# Shaping a nanobody against an archaeal acylphosphatase

Our target is an acylphosphatase from Archaea: MVQVRVKFYGIVQGVFFRANTKRKAREMGINGYVRNMPDGSVEAVFEGDEKKVKEIIDWCSTKIHMARVTNVDVKYENIEEFSDFEIRY

Our starting nanobody, numbered sequentially like the target: QVQLQESGGGLVQAGGSLRLSCAASGRTDEIKYMGWFRQAPGKEREFVATISLERDIKYYTDSVKGRFTISRDNAKNTVYLQMNSLKPDDTAVYYCAASEKEVPVLLSDKEYQYWGQGTQVTVSS

This is the structural model for those sequences.
Amino acid sequence: MVQVRVKFYGIVQGVFFRANTKRKAREMGINGYVRNMPDGSVEAVFEGDEKKVKEIIDWCSTKIHMARVTNVDVKYENIEEFSDFEIRY
Amino acid sequence: QVQLQESGGGLVQAGGSLRLSCAASGRTDEIKYMGWFRQAPGKEREFVATISLERDIKYYTDSVKGRFTISRDNAKNTVYLQMNSLKPDDTAVYYCAASEKEVPVLLSDKEYQYWGQGTQVTVSS
Repeated sequence: MVQVRVKFYGIVQGVFFRANTKRKAREMGINGYVRNMPDGSVEAVFEGDEKKVKEIIDWCSTKIHMARVTNVDVKYENIEEFSDFEIRY
Repeated sequence: QVQLQESGGGLVQAGGSLRLSCAASGRTDEIKYMGWFRQAPGKEREFVATISLERDIKYYTDSVKGRFTISRDNAKNTVYLQMNSLKPDDTAVYYCAASEKEVPVLLSDKEYQYWGQGTQVTVSS
């Protein structure tokens, strides 16, 4: 069990990034949240099995059709025990 | 079968800059990621930055965001780490690493098969 805070940069807002991230996280059993940031990035907090968290980071970086990710910042954090995955505003 | 050679380390005052280079040689056609890890005395080796060679996506640990830039020279199988605004906490041995794995963000040193010998970076106050 790990928690990773991720900021995705590039063309990531206004392209269904959060909706796709929420759907994929729920499919993979990953908890946490995703939100737009004022600087134009998208922040996600992924909490779950380490292998699956690594997989969703790669998936969000490469597989969201309308998005173009160029830079990704990552930070391991302490577990908070989230119970679901939601979009935050 | 892949050899990695780092260069560019040294001693610099806080606020200064260094540029690390890592040249890959040998059977490099299967390499998917190249990146940098660092190890300070008494600490575990930690992820710094990596680049997907096929997709040109750059990944950074939070503590170096805005200060370090990873880049590459496709023609020479070389990656660079431009380190600006260096802090004493950046003092470590920096290792170049490479991976043939296609699967996901390579934050763990366990995901890398090839390693350089390391280059010392020392940042004095």

Every structure and binding effect we discuss is predicted by computation, not measured.

## Round 1

We begin with two nanobody mutations, lysine 58 to valine in CDR2 and glutamate 111 to aspartate in CDR3. Lys58 makes backbone hydrogen bonds with the target's Thr70 and Val72, while Glu111 forms a salt bridge with its Lys54.

The modelled interaction gets stronger, and this becomes the current lead. Both contacts survive, and Val58 also rests against the target's Asn71. Valine's liking for strands may help, but either mutation could be responsible.

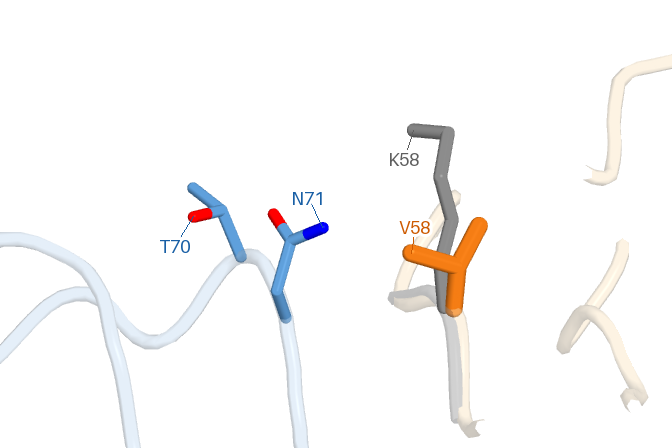
Lysine 58 to valine near Thr70 and Asn71, with the old side chain gray, the new one orange and target residues blue. Throughout, dashed lines are the polar contacts of just the one model drawn; the description keeps to bonds found in a majority of the models.

## Round 2

Next come arginine 55 to alanine, valine 105 to asparagine and leucine 107 to tryptophan. On the target, Arg55 touches Thr62 near the like-charged Lys63, Val105 lies against Ile57 and Asp58, and Leu107 meets Val74.

Computed binding falls sharply, so we keep the current lead. No reliable pose emerges. Disturbing three packing contacts at once is plausibly too much.

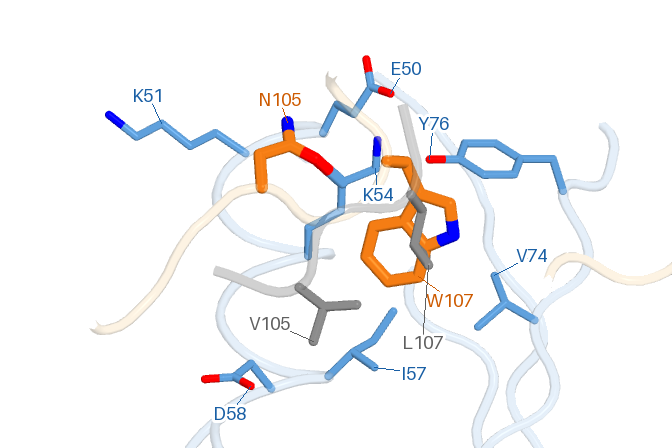
Leucine 107 to tryptophan and valine 105 to asparagine, with target Lys54, Ile57, Val74 and Tyr76.

## Round 3

Now take arginine 55 to glycine, isoleucine 57 to leucine and leucine 107 to tyrosine. The original residues touch the target's Thr62, Ser61 and Val74, respectively.

This variant is predicted to bind far worse and is dropped. Its placement is uncertain too. Like the previous variant, it removes Arg55 and enlarges residue 107, making both changes suspects.

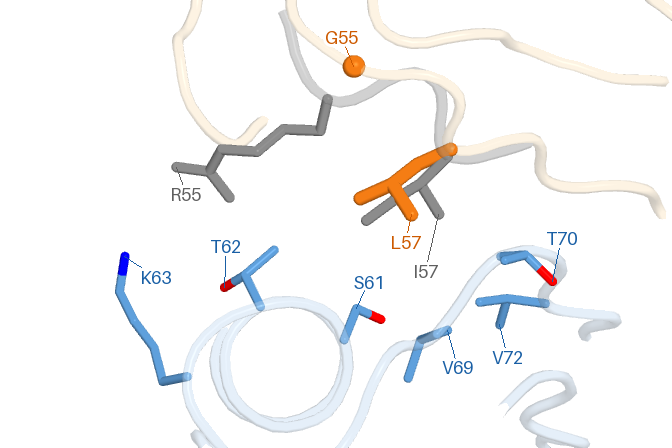
Isoleucine 57 to leucine and arginine 55 to glycine, laid onto the earlier pose near target Ser61, Thr62 and Val69.

## Round 4

What about leucine 107 to valine alone? The leucine sits against the target's Val74.

The variant scores below the current lead, so leucine stays. Valine touches the target's Tyr76 instead, and the nanobody's Lys65 gains a salt bridge with target Asp73. Leucine's length and shape probably suit this hydrophobic patch better.

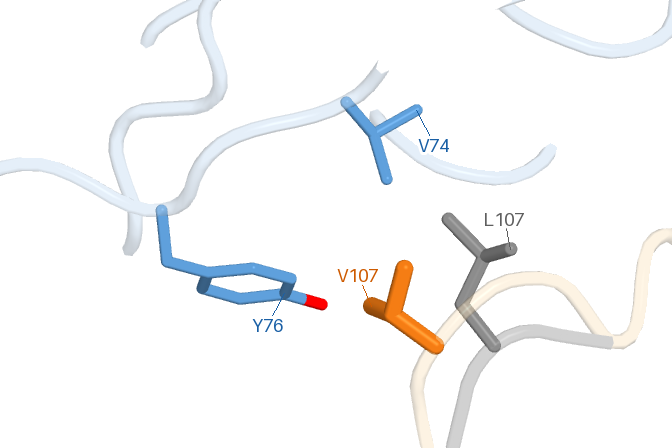
Leucine 107 to valine beside target Val74 and Tyr76.

## Round 5

Here we change aspartate 111 to tyrosine, at the salt bridge with the target's Lys54.

The mutation is predicted to be very harmful, and we leave it behind. Tyrosine only grazes the lysine. Without a negative charge it cannot form the bridge, which likely explains the loss.

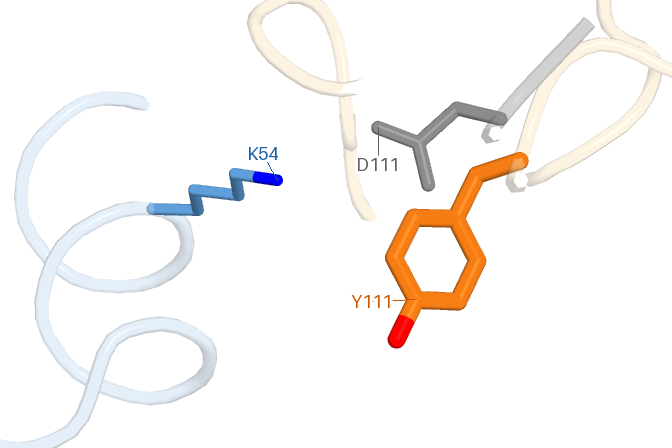
Aspartate 111 to tyrosine beside target Lys54.

## Round 6

This round pairs tyrosine 59 to arginine with leucine 107 to isoleucine. The old side chains cover the target's Val72 and Val74, respectively.

The modelled interaction gets much weaker, and neither mutation is kept. We have no dependable pose to inspect, though a charge beside a valine and altered branching could each spoil the packing.

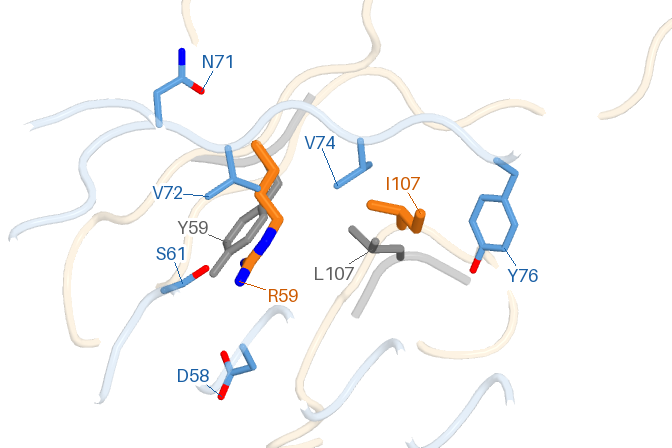
Tyrosine 59 to arginine and leucine 107 to isoleucine, near target Val72, Val74 and Tyr76.

## Round 7

Consider serine 108 to phenylalanine. This CDR3 serine just brushes the target's Lys54.

Computed binding goes down, so serine remains. The ring does lie against Lys54, but a small polar residue may suit these charged surroundings better.

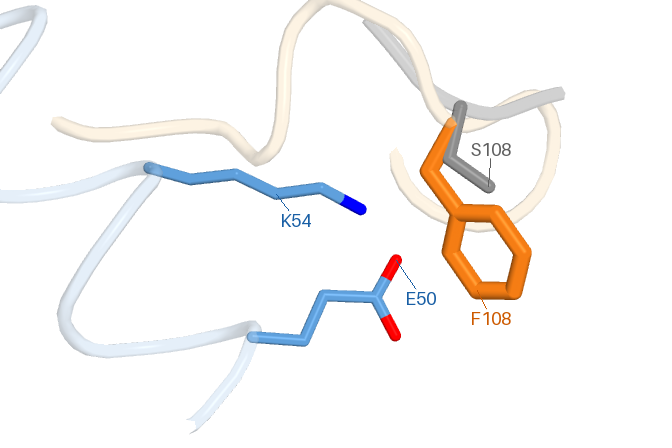
Serine 108 to phenylalanine near target Glu50 and Lys54.

## Round 8

Also in CDR3, we try proline 104 to threonine. The proline leans on the target's helix at Lys54 and Glu55.

The prediction is for better binding, giving us a new lead. Threonine hydrogen-bonds to the backbone of both residues, and it and the nanobody's Val105 both pack against Lys54. The polar group may help, as may freeing the loop from proline's rigid ring.

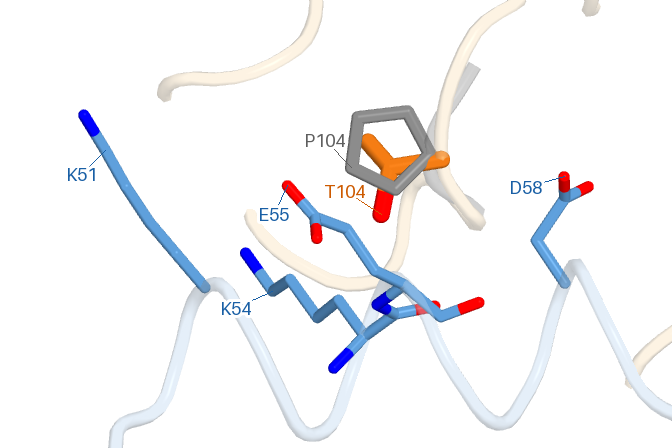
Proline 104 to threonine beside target Lys54 and Glu55.

## Round 9

Back in CDR2, we change valine 58 to arginine. Valine pairs its backbone with the target's Thr70 and Val72 and touches Asn71.

The modelled interaction strengthens, and arginine joins the current lead. The backbone bonds persist, the Asn71 contact goes, and the nanobody's Ile57 picks up target Val69. These contacts do not clearly explain the gain.

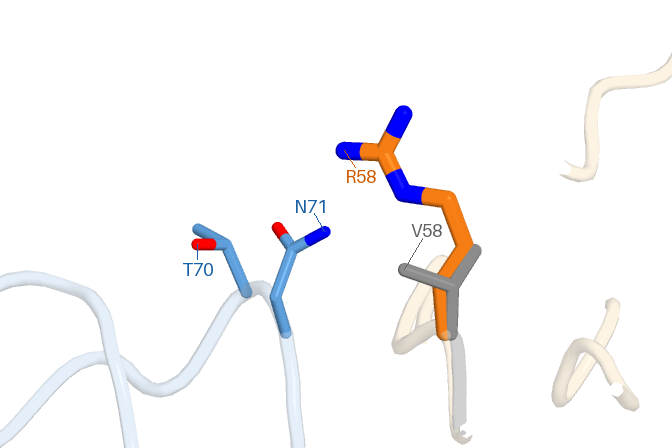
Valine 58 to arginine beside target Thr70 and Asn71.

## Round 10

We combine arginine 58 to lysine, valine 103 to isoleucine and leucine 107 to phenylalanine. Arg58 supplies that backbone pairing, Val103 skims the target's Glu55 and Asp58, and Leu107 meets its Val74.

The combination scores far below the current lead and is discarded. Lys58 keeps the pairing, Ile103 has no stable contact, and Phe107 spreads across the target's Ile57, Val74 and Tyr76. Meanwhile, the nanobody's Tyr59, Thr104 and Ser108 lose hydrogen bonds. The ring may displace its neighbours, though we cannot isolate it.

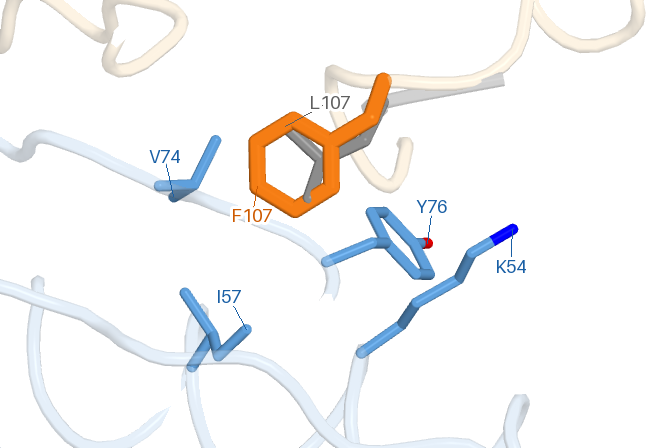
Leucine 107 to phenylalanine among target Ile57, Val74 and Tyr76.

## Round 11

Now we make valine 103 to arginine, valine 105 to alanine and aspartate 109 to proline. Val103 lightly touches the target's Glu55 and Asp58, Val105 rests on its Lys54 and Ile57, and Asp109 has no lasting contact.

Computed binding goes up, and all three enter the current lead. Ala105 keeps the packing and adds a backbone hydrogen bond with Lys54, while Leu107 gains target Tyr76. Contacts at 103 and 109 are unchanged. The nanobody's Arg55 loses a salt bridge with target Asp58, and Thr104 its bond to Lys54. Alanine may let the loop sit closer, but the credit cannot be divided.

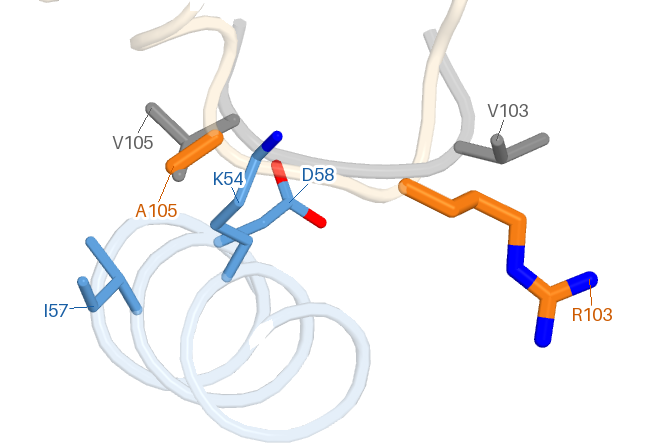
Valine 105 to alanine and valine 103 to arginine, near target Lys54, Ile57 and Asp58.

## Round 12

Our mutations are arginine 103 to phenylalanine, alanine 105 to valine and aspartate 111 to asparagine. Arg103 grazes the target's Glu55 and Asp58, while the other two hold its Lys54.

Predicted binding drops steeply, and the current lead stands. Phe103 hardly touches Asp58. Lys54 loses the salt bridge and its hydrogen bonds with nanobody residues 105 and 108. That probably outweighs new bonds from the nanobody's Lys65 to target Tyr9 and Asp73.

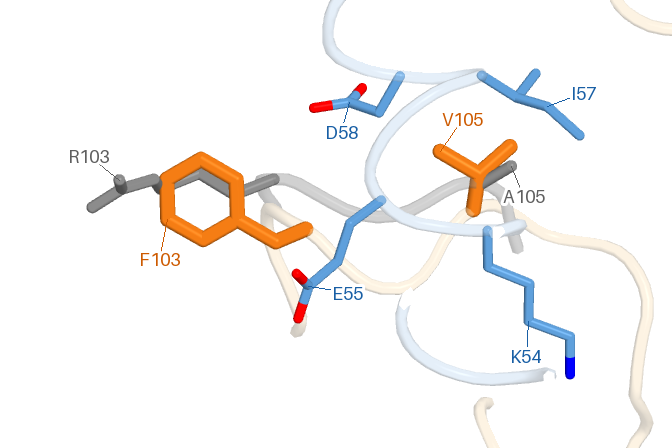
Alanine 105 to valine and arginine 103 to phenylalanine, near target Lys54 and Asp58.

## Round 13

We try threonine 104 to glutamate. By now the threonine only brushes the target's Lys54, Glu55 and Asp58.

The swap is predicted to be harmless but no advance, so threonine stays. Glutamate forms a salt bridge with target Lys51 yet sits near the negative Glu55, and the nanobody's Ala105 loses packing on Lys54. These effects may cancel.

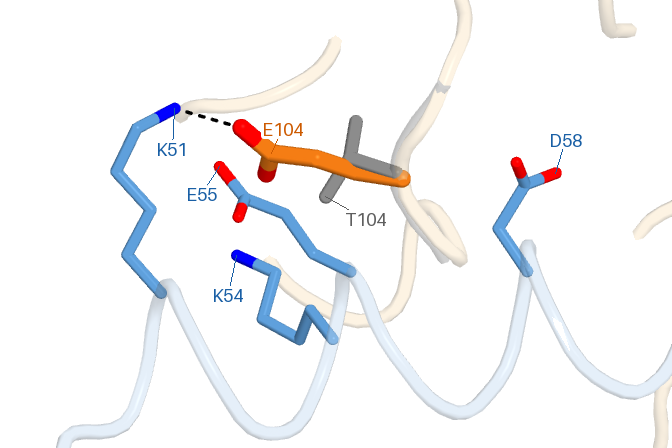
Threonine 104 to glutamate near target Lys51, Lys54 and Glu55.

## Round 14

Take tyrosine 59 to isoleucine, arginine 103 to histidine and alanine 105 to serine. On the target, Tyr59 hydrogen-bonds to Ser61 and covers Val72, Arg103 skims Glu55 and Asp58, and Ala105 holds Lys54 and touches Ile57.

The modelled interaction weakens greatly, and we keep none of them. Ile59 touches Val72 and Val74 but not Ser61, His103 grazes Asp58, and Ser105 lacks the backbone bond. The nanobody's Phe47 also leaves Val74. Losing the aromatic ring or the backbone bond could be responsible.

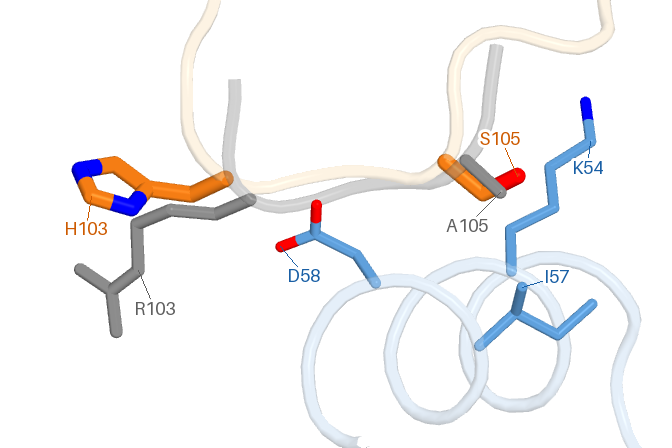
Alanine 105 to serine and arginine 103 to histidine, near target Lys54, Ile57 and Asp58.

## Round 15

Tyrosine 59 to phenylalanine removes just the hydroxyl from the residue that contacts the target's Ser61 and Val72.

Computed binding is essentially unchanged, and the current lead keeps tyrosine. Phenylalanine still covers Val72 without bonding to Ser61, suggesting that the hydroxyl is dispensable.

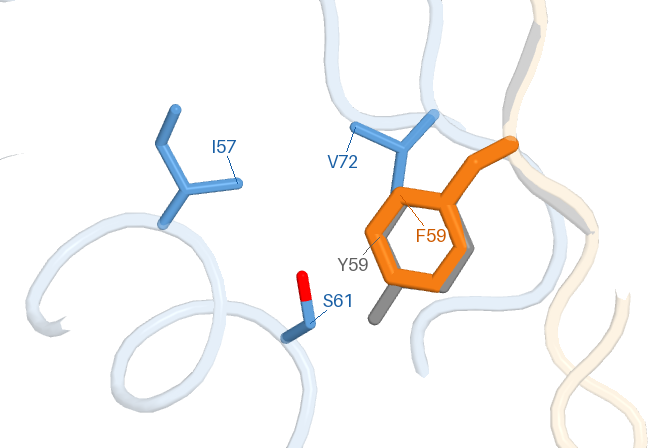
Tyrosine 59 to phenylalanine beside target Ser61 and Val72.

## Round 16

We pair arginine 103 to lysine with serine 108 to aspartate. Arg103 lightly contacts the target's Glu55 and Asp58, and Ser108 hydrogen-bonds to its Lys54.

This variant is predicted to bind worse and is set aside. Lys103 behaves much like arginine, but Asp108 gives up the hydrogen bond and sits near the target's Glu50, where repulsion is plausible. Elsewhere, the nanobody's Thr104 regains its bond to Lys54, and Phe47 leaves Val74.

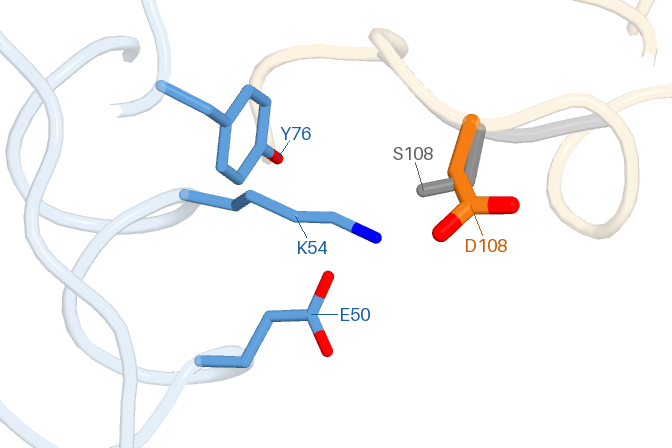
Serine 108 to aspartate near target Glu50 and Lys54.

## What this target wants

The best design comes from round 11: QVQLQESGGGLVQAGGSLRLSCAASGRTDEIKYMGWFRQAPGKEREFVATISLERDIRYYTDSVKGRFTISRDNAKNTVYLQMNSLKPDDTAVYYCAASEKERTALLSPKDYQYWGQGTQVTVSS

It carries Arg58, Arg103, Thr104, Ala105, Pro109 and Asp111. Its interface is confidently modelled, and it is predicted to bind far better than the start.

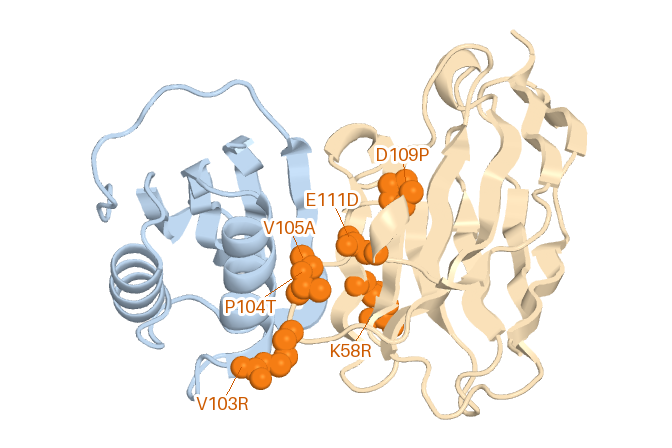
The final complex, target pale blue and nanobody pale orange, with side chains that differ from the start as orange spheres.

The predictions favor holding two features together. Along the target's strand, nanobody residues 58, 60 and 62 pair their backbones with Thr70, Val72 and Val74. Keep arginine at 58, an aromatic ring at 59 over Val72, and leucine at 107 against Val74 and Tyr76. Every variant replacing that leucine fared worse, though only valine was tested alone.

On the target's helix, they favor surrounding Lys54 with an acid at 111, a small neutral hydrogen-bonding residue at 108 and, less certainly, alanine at 105. Position 104 accepts threonine or glutamate.

They argue against removing the charge at 111, putting bulk or an acid at 108 and, more tentatively, trimming Arg55. An added contact is no guarantee of better predicted binding.